The target is TonB from Enterobacterales, a protein that relays energy from the inner membrane to outer-membrane transporters. The site is a patch where a helix lies beside a stretch of β-strand and an adjoining loop. The binder is a nanobody (VHH), numbered sequentially along its chain rather than by an antibody scheme. All structures and changes in binding described here are predicted, not measured.

Target sequence: MKIPLLLIASLLLSACASSPPDAANIPKQIKRVRPSYPYYALSHHIEGYVRFAFDVDAEGKVSEMRILQSEPRGLFEPYVIAAVSQWRYEKHKPVKDLQMTIRFRLQQDADPAKSTMIF

Starting nanobody: QVQLVESGGGLVQAGGSLRLACIASGRTSSISTMAWFRQAPGKEREFVAAINVIGGITYYGESVKGRFTISRDNAKNTVYLQMNRLKPEDTAVYFCAATNRIPLNRDWEKRMKFWGQGTQVTVSS

On the target, the strand part of the site includes Ser63, Glu64, Met65 and Ile67. The helix supplies Pro78, Ile81, Ala82, Val84 and Ser85, and Asp57, Lys61 and Val62 lie in loops. The starting nanobody meets this surface mainly through CDR3, with Ile57 of CDR2 resting on the helix. Each trial mutates the parent, meaning the best design so far, and is compared with it.

Trial 1 makes the CDR3 mutation Ile102→Gly, which is a large predicted loss. In the parent, Ile102 forms a main-chain hydrogen bond with the target's Met65 and lays its side chain against Met65, Ile67 and Ile81. The glycine variant cannot be placed on the target with confidence. Glycine removes a hydrophobic side chain that spans strand and helix, and it probably loosens the backbone that pairs with Met65. Ile102 stays.

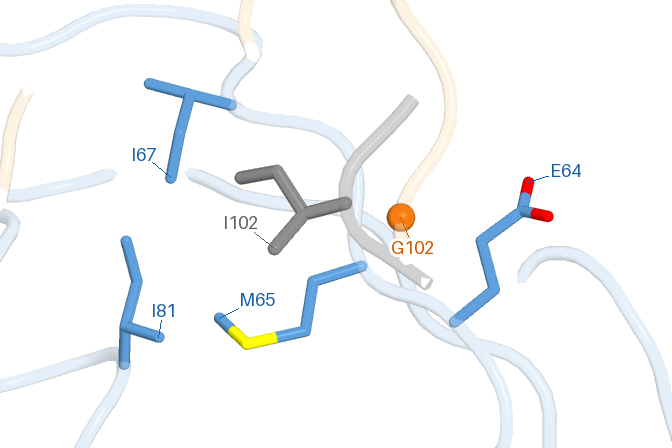
Ile102→Gly laid onto the parent's pose near Glu64, Met65, Ile67 and Ile81, with the old side chain in gray, the new one in orange and target residues in blue. In every panel, a dashed line is a polar contact in that particular model; only those that persist from model to model count as bonds in the text.

In trial 2, Pro103→Ile in CDR3 is computed to be favorable. Proline only grazes the target's Ser63 and Glu64, and isoleucine only grazes Ser63, so the contacts do not explain the gain. One possibility is that a β-branched residue suits the extended backbone here, between two residues that hydrogen-bond to the target strand. This variant becomes the parent.

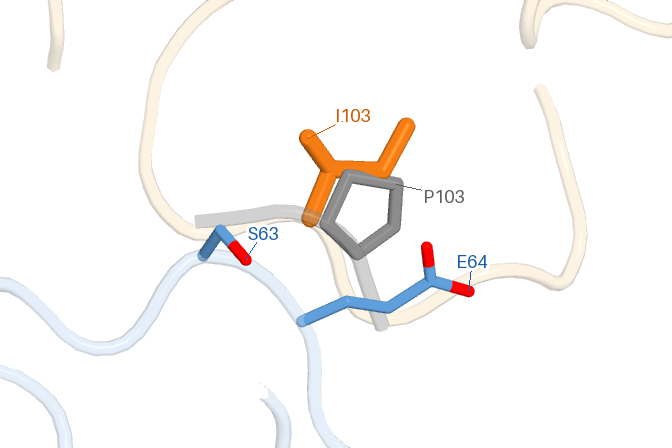
Pro103→Ile beside the target's Ser63 and Glu64.

Trial 3, Arg101→Gln in CDR3, is strongly disfavored by the calculation. Arginine lies against the target's Glu64 and forms a salt bridge with it. The shorter, neutral glutamine hardly reaches Glu64, and the binder's Ile103 settles against that residue instead. The loss may reflect position 101 giving up close contact with the strand, though this trial cannot separate charge from fit. Arg101 is kept.

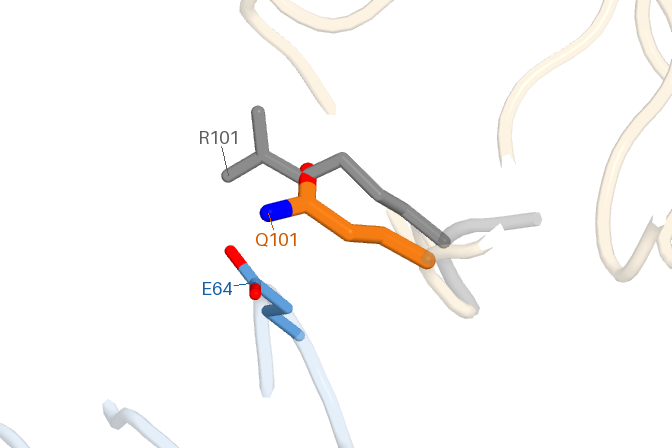
Arg101→Gln beside the target's Glu64.

Trial 4 tests Ile57→Leu in CDR2, and predicted binding is essentially unchanged. In this parent, isoleucine makes only glancing contact with Ile81, Ala82 and Ser85 on the target helix, and leucine likewise skims Ile81 and Ser85. Two hydrophobic side chains of equal size appear interchangeable at such a loose contact. The mutation is not carried forward.

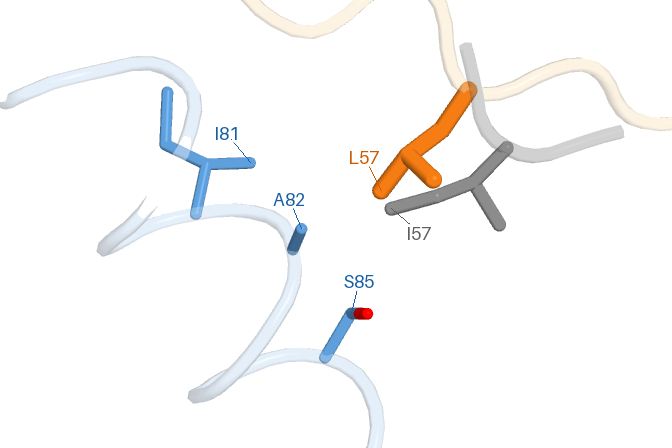
Ile57→Leu near the target's Ile81, Ala82 and Ser85.

With Val53→Leu, also in CDR2, trial 5 is computed to be neutral. Neither side chain makes steady contact with the target, so the extra carbon presumably has nothing there to fill. The neighboring binder residue Ile54 comes to rest on the target's Glu77, without an evident benefit. The parent keeps Val53.

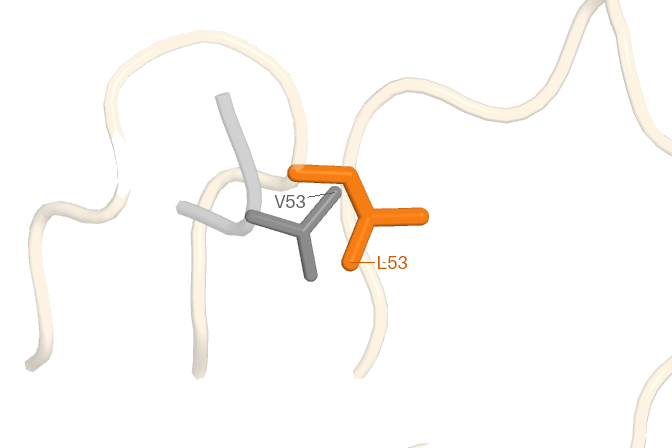
Val53→Leu, with no target residue close enough to be drawn.

Trial 6 combines Gly55→Ala in CDR2 with Leu104→Pro in CDR3, and the variant is expected to be a much weaker binder. In the parent, Gly55 just brushes the target's Pro78. Leu104 sits against Val62, Ser63, Met65 and Ser85 and makes a main-chain hydrogen bond with Ser63. No reliable complex emerges for the variant. Proline lacks a backbone NH and cannot reach as far as leucine, which makes it a plausible cause, but this trial does not separate the mutations. Both are dropped.

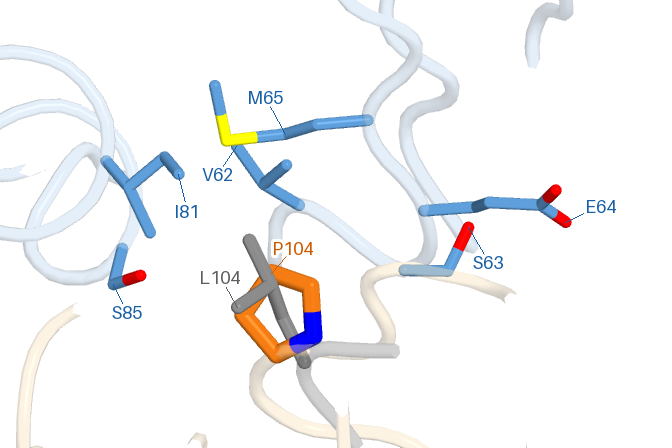
Leu104→Pro among the target's Val62, Ser63, Glu64, Met65, Ile81 and Ser85.

Trial 7 introduces Arg111→Ser in CDR3, with no appreciable change in predicted binding. Arginine forms a salt bridge with the target's Glu64, whereas serine has no steady contact, and the binder's Ile103 moves against Glu64. This salt bridge seems dispensable, perhaps because Arg101 is still available to pair with the same carboxylate. The parent is unchanged.

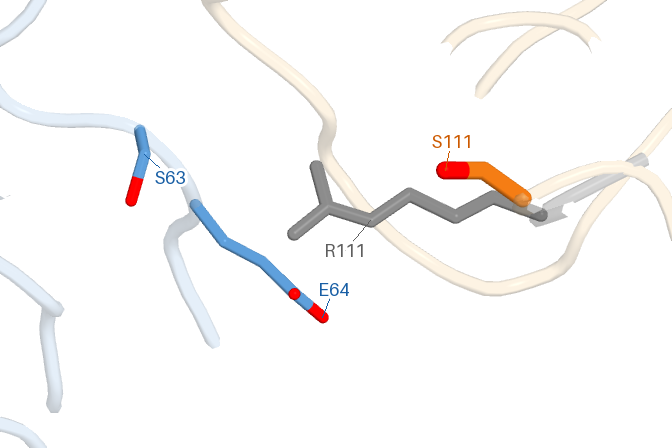
Arg111→Ser near the target's Ser63 and Glu64.

In trial 8, the CDR3 pair Ile103→Thr and Leu104→Asn is computed to be strongly unfavorable. The parent's Ile103 has only marginal contact with the target's Ser63, while Leu104 covers the largely nonpolar surface around Val62 and Met65. The variant's position on the target is uncertain. An asparagine amide would be costly to bury there without hydrogen-bond partners, although the threonine may also contribute. Neither mutation is retained.

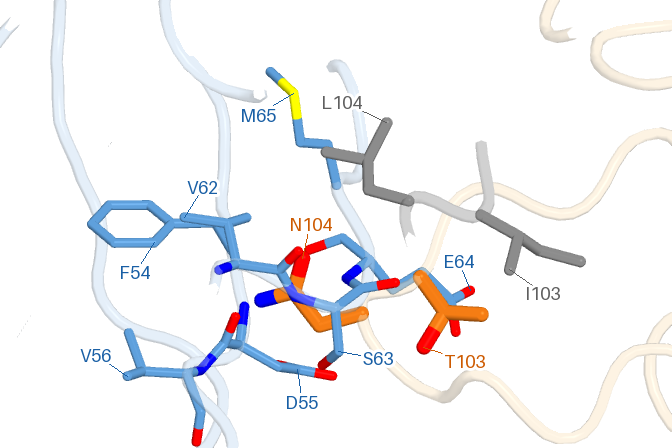
Ile103→Thr and Leu104→Asn laid onto the parent's pose, with the target's Phe54, Asp55, Val56 and Val62 to Met65.

Trial 9 pairs Ile103→Phe with Arg111→Lys, both in CDR3, for a large predicted loss. Before the change, Ile103 grazes the target's Ser63 and Arg111 makes its salt bridge with Glu64. Afterward, no binding arrangement is predicted with confidence. Since position 111 tolerates serine and lysine keeps the positive charge, suspicion falls on the bulky phenylalanine, but neither mutation is tested alone. The parent stands.

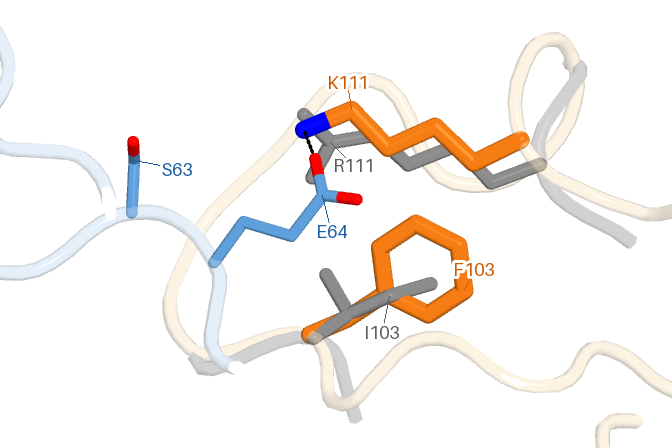
Ile103→Phe and Arg111→Lys near the target's Ser63 and Glu64.

Trial 10, Arg101→Thr, leaves predicted binding about level with the parent. The salt bridge with the target's Glu64 disappears, but threonine fits against both Glu64 and Arg66. A positive charge is therefore not required at this position in the model. Arginine and threonine both stay in close contact with the strand while glutamine does not, which suggests that fit matters more than charge. Arg101 remains.

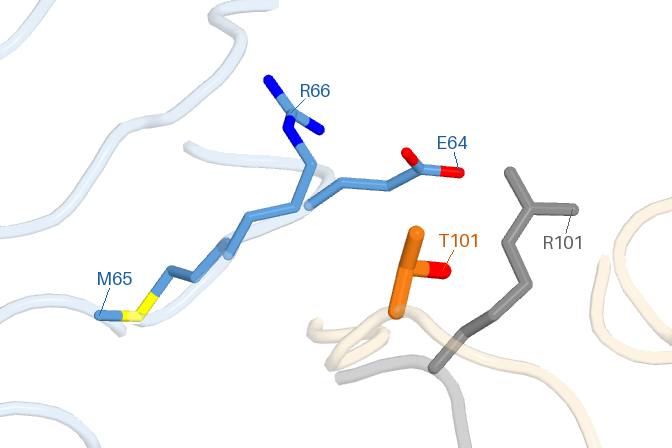
Arg101→Thr beside the target's Glu64, Met65 and Arg66.

In trial 11, the calculation heavily disfavors Gly55→Leu in CDR2. Glycine scarcely meets the target's Pro78, whereas leucine presses against Pro78 and Ile81, so the added contacts do not account for the loss. Leucine may be too large for the gap between CDR2 and the helix, forcing the loop or the whole nanobody into a poorer position. It is not adopted.

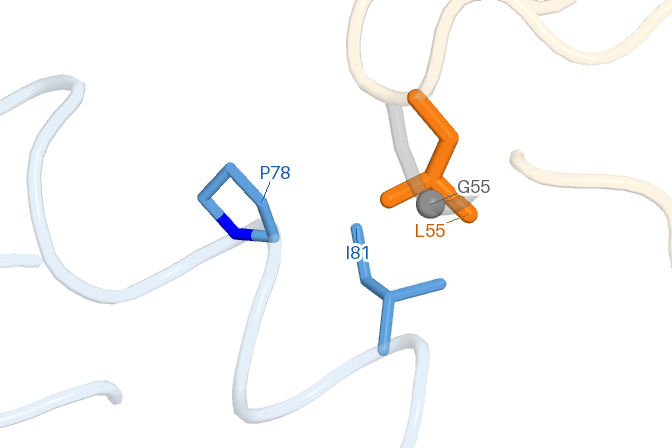
Gly55→Leu against the target's Pro78 and Ile81.

Trial 12 makes Ile57→Glu in CDR2 and Leu104→Arg in CDR3, and a far weaker binder is expected. The parent's Ile57 lightly touches the target helix, and Leu104 lies between Val62, Met65 and Ser85 while pairing with the backbone of Ser63. The variant has no dependable pose. Both mutations put a charge where a hydrophobic side chain faces the target, so either could be responsible. Both are discarded.

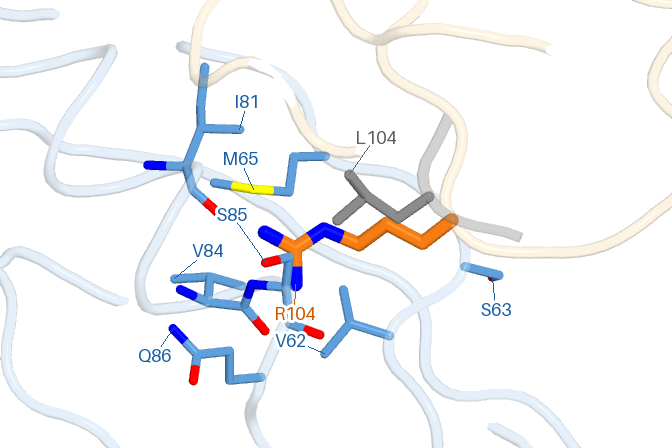
Leu104→Arg laid onto the parent's pose, among the target's Val62, Ser63, Met65, Ile81, Val84, Ser85 and Gln86.

Trial 13 makes Gly55→Ala alone, and it is a large predicted gain. Where glycine only brushes the target's Pro78, alanine nestles against Pro78, Ile81 and Ala82. A methyl group seems to fill a shallow nonpolar space that glycine leaves empty and leucine overfills. The result also points to Leu104→Pro as the damaging mutation in trial 6. The alanine variant becomes the parent.

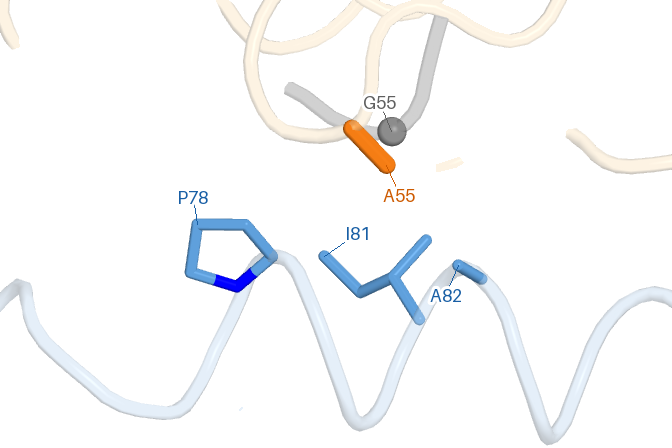
Gly55→Ala against the target's Pro78, Ile81 and Ala82.

In trial 14, Ile54→Tyr in CDR2 is computed to be highly unfavorable. Isoleucine in this parent rests on the target's Glu77, Pro78 and Ile81, and tyrosine keeps only the contact with Ile81. The long, flat ring probably cannot follow this part of the helix as a compact branched side chain does. Ile54 is retained.

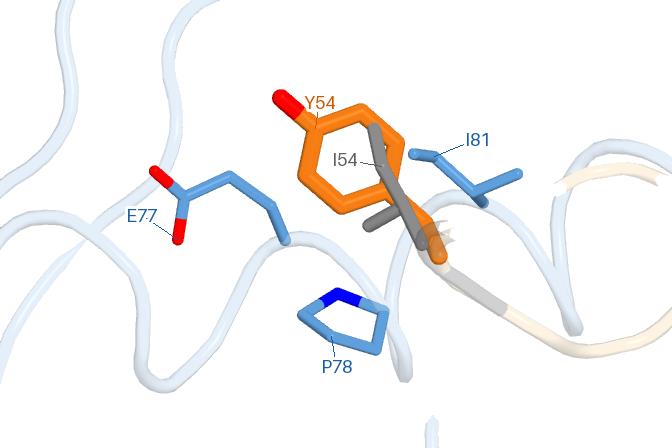
Ile54→Tyr near the target's Glu77, Pro78 and Ile81.

Trial 15 combines Ile57→Leu in CDR2 with Arg106→Gly in CDR3, and the pair is favored by the calculation. Leucine lies on the target's Ile81 just as isoleucine does. Arg106 has only a faint contact with Glu59, and glycine has no steady one. Nearby, the binder's Leu104 gains contact with Val84, and Asn105 trades its packing against Ser63 for a main-chain hydrogen bond with it.

Glycine may let CDR3 settle more closely along the strand. Ile57→Leu is neutral in trial 4, but that is on a different parent, so the gain cannot be assigned to either mutation alone. Both are carried forward.

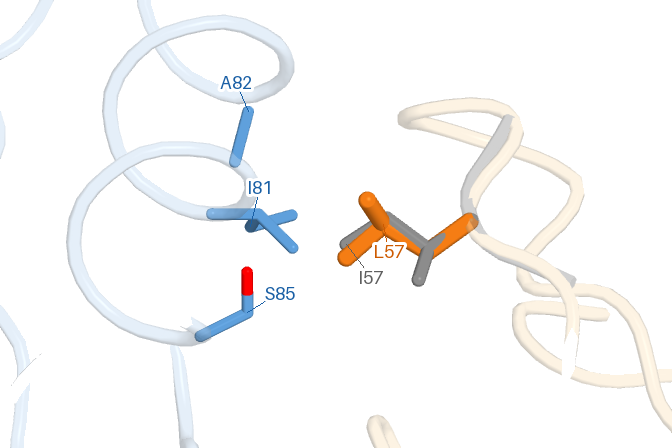
Ile57→Leu near the target's Ile81, Ala82 and Ser85.

Trial 16 tries Leu104→Tyr, which is predicted to bind about as well as the parent. Tyrosine keeps leucine's contacts with the target's Val62, Met65, Val84 and Ser85, along with the main-chain bond to Ser63. It adds packing against Ser63, Glu64 and Ile81 and a hydrogen bond to the backbone of Ile81, while the binder's Asn105 regains its packing on Ser63. The pocket apparently accepts an aromatic ring, but the extra contacts bring no net gain. Leu104 stays.

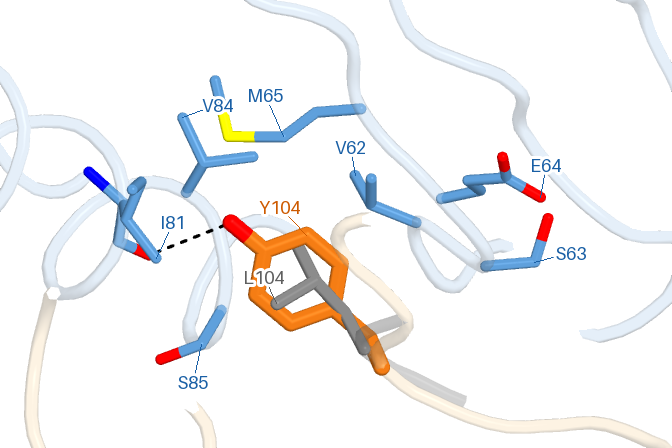
Leu104→Tyr among the target's Val62 to Met65, Ile81, Val84 and Ser85.

In trial 17, Leu104→Arg on its own is a large predicted loss. Arginine keeps the main-chain bond with the target's Ser63 and adds a hydrogen bond to the backbone of Ser85. However, it gives up the packing on Met65 and Val84 and brings its positive charge close to Lys61 and Arg88. The binder's Asn105 also loses its main-chain bond with Ser63. Repulsion and lost hydrophobic contact probably both contribute, and may account for trial 12 as well. The mutation is rejected.

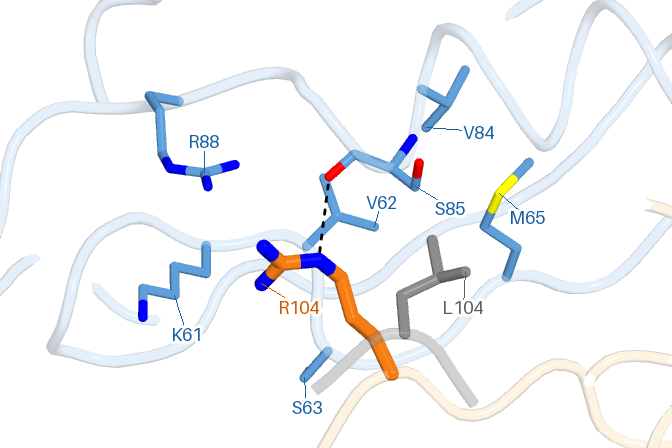
Leu104→Arg among the target's Lys61, Val62, Ser63, Met65, Val84, Ser85 and Arg88.

The best design is the one from trial 15, carrying Gly55→Ala, Ile57→Leu, Pro103→Ile and Arg106→Gly. It is expected to be a much stronger binder than the starting nanobody, and its interface is predicted with confidence.

Final nanobody: QVQLVESGGGLVQAGGSLRLACIASGRTSSISTMAWFRQAPGKEREFVAAINVIAGLTYYGESVKGRFTISRDNAKNTVYLQMNRLKPEDTAVYFCAATNRIILNGDWEKRMKFWGQGTQVTVSS

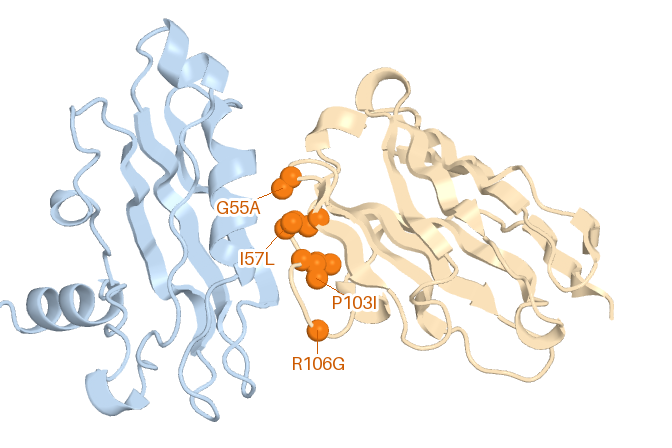
The whole final complex, with the target in pale blue, the binder in pale orange and side chains that differ from the start as orange spheres.

Against this site, the predictions favor a CDR3 that runs along the target strand, with main-chain hydrogen bonds from Ile102 to Met65 and from Leu104 and Asn105 to Ser63. Position 102 calls for a hydrophobic side chain that reaches the target's Met65, Ile67 and Ile81. Position 104 calls for a large, uncharged one, leucine or tyrosine, between Val62, Met65, Val84 and Ser85. Isoleucine is preferred to proline at 103, and glycine at 106 is favored in combination with Leu57.

On the helix around the target's Pro78 and Ile81, the predictions favor closely sized nonpolar residues in CDR2: isoleucine at 54, alanine at 55, and leucine or isoleucine at 57. The salt bridges to the target's Glu64 appear individually replaceable, since serine is tolerated at binder position 111 and a well-fitting threonine at 101. The calculation argues against glycine at 102, glutamine at 101, and bulky substitutions such as Tyr54 and Leu55. At 104, it argues against a positive charge next to the target's Lys61 and Arg88, and probably against proline or a small polar side chain as well.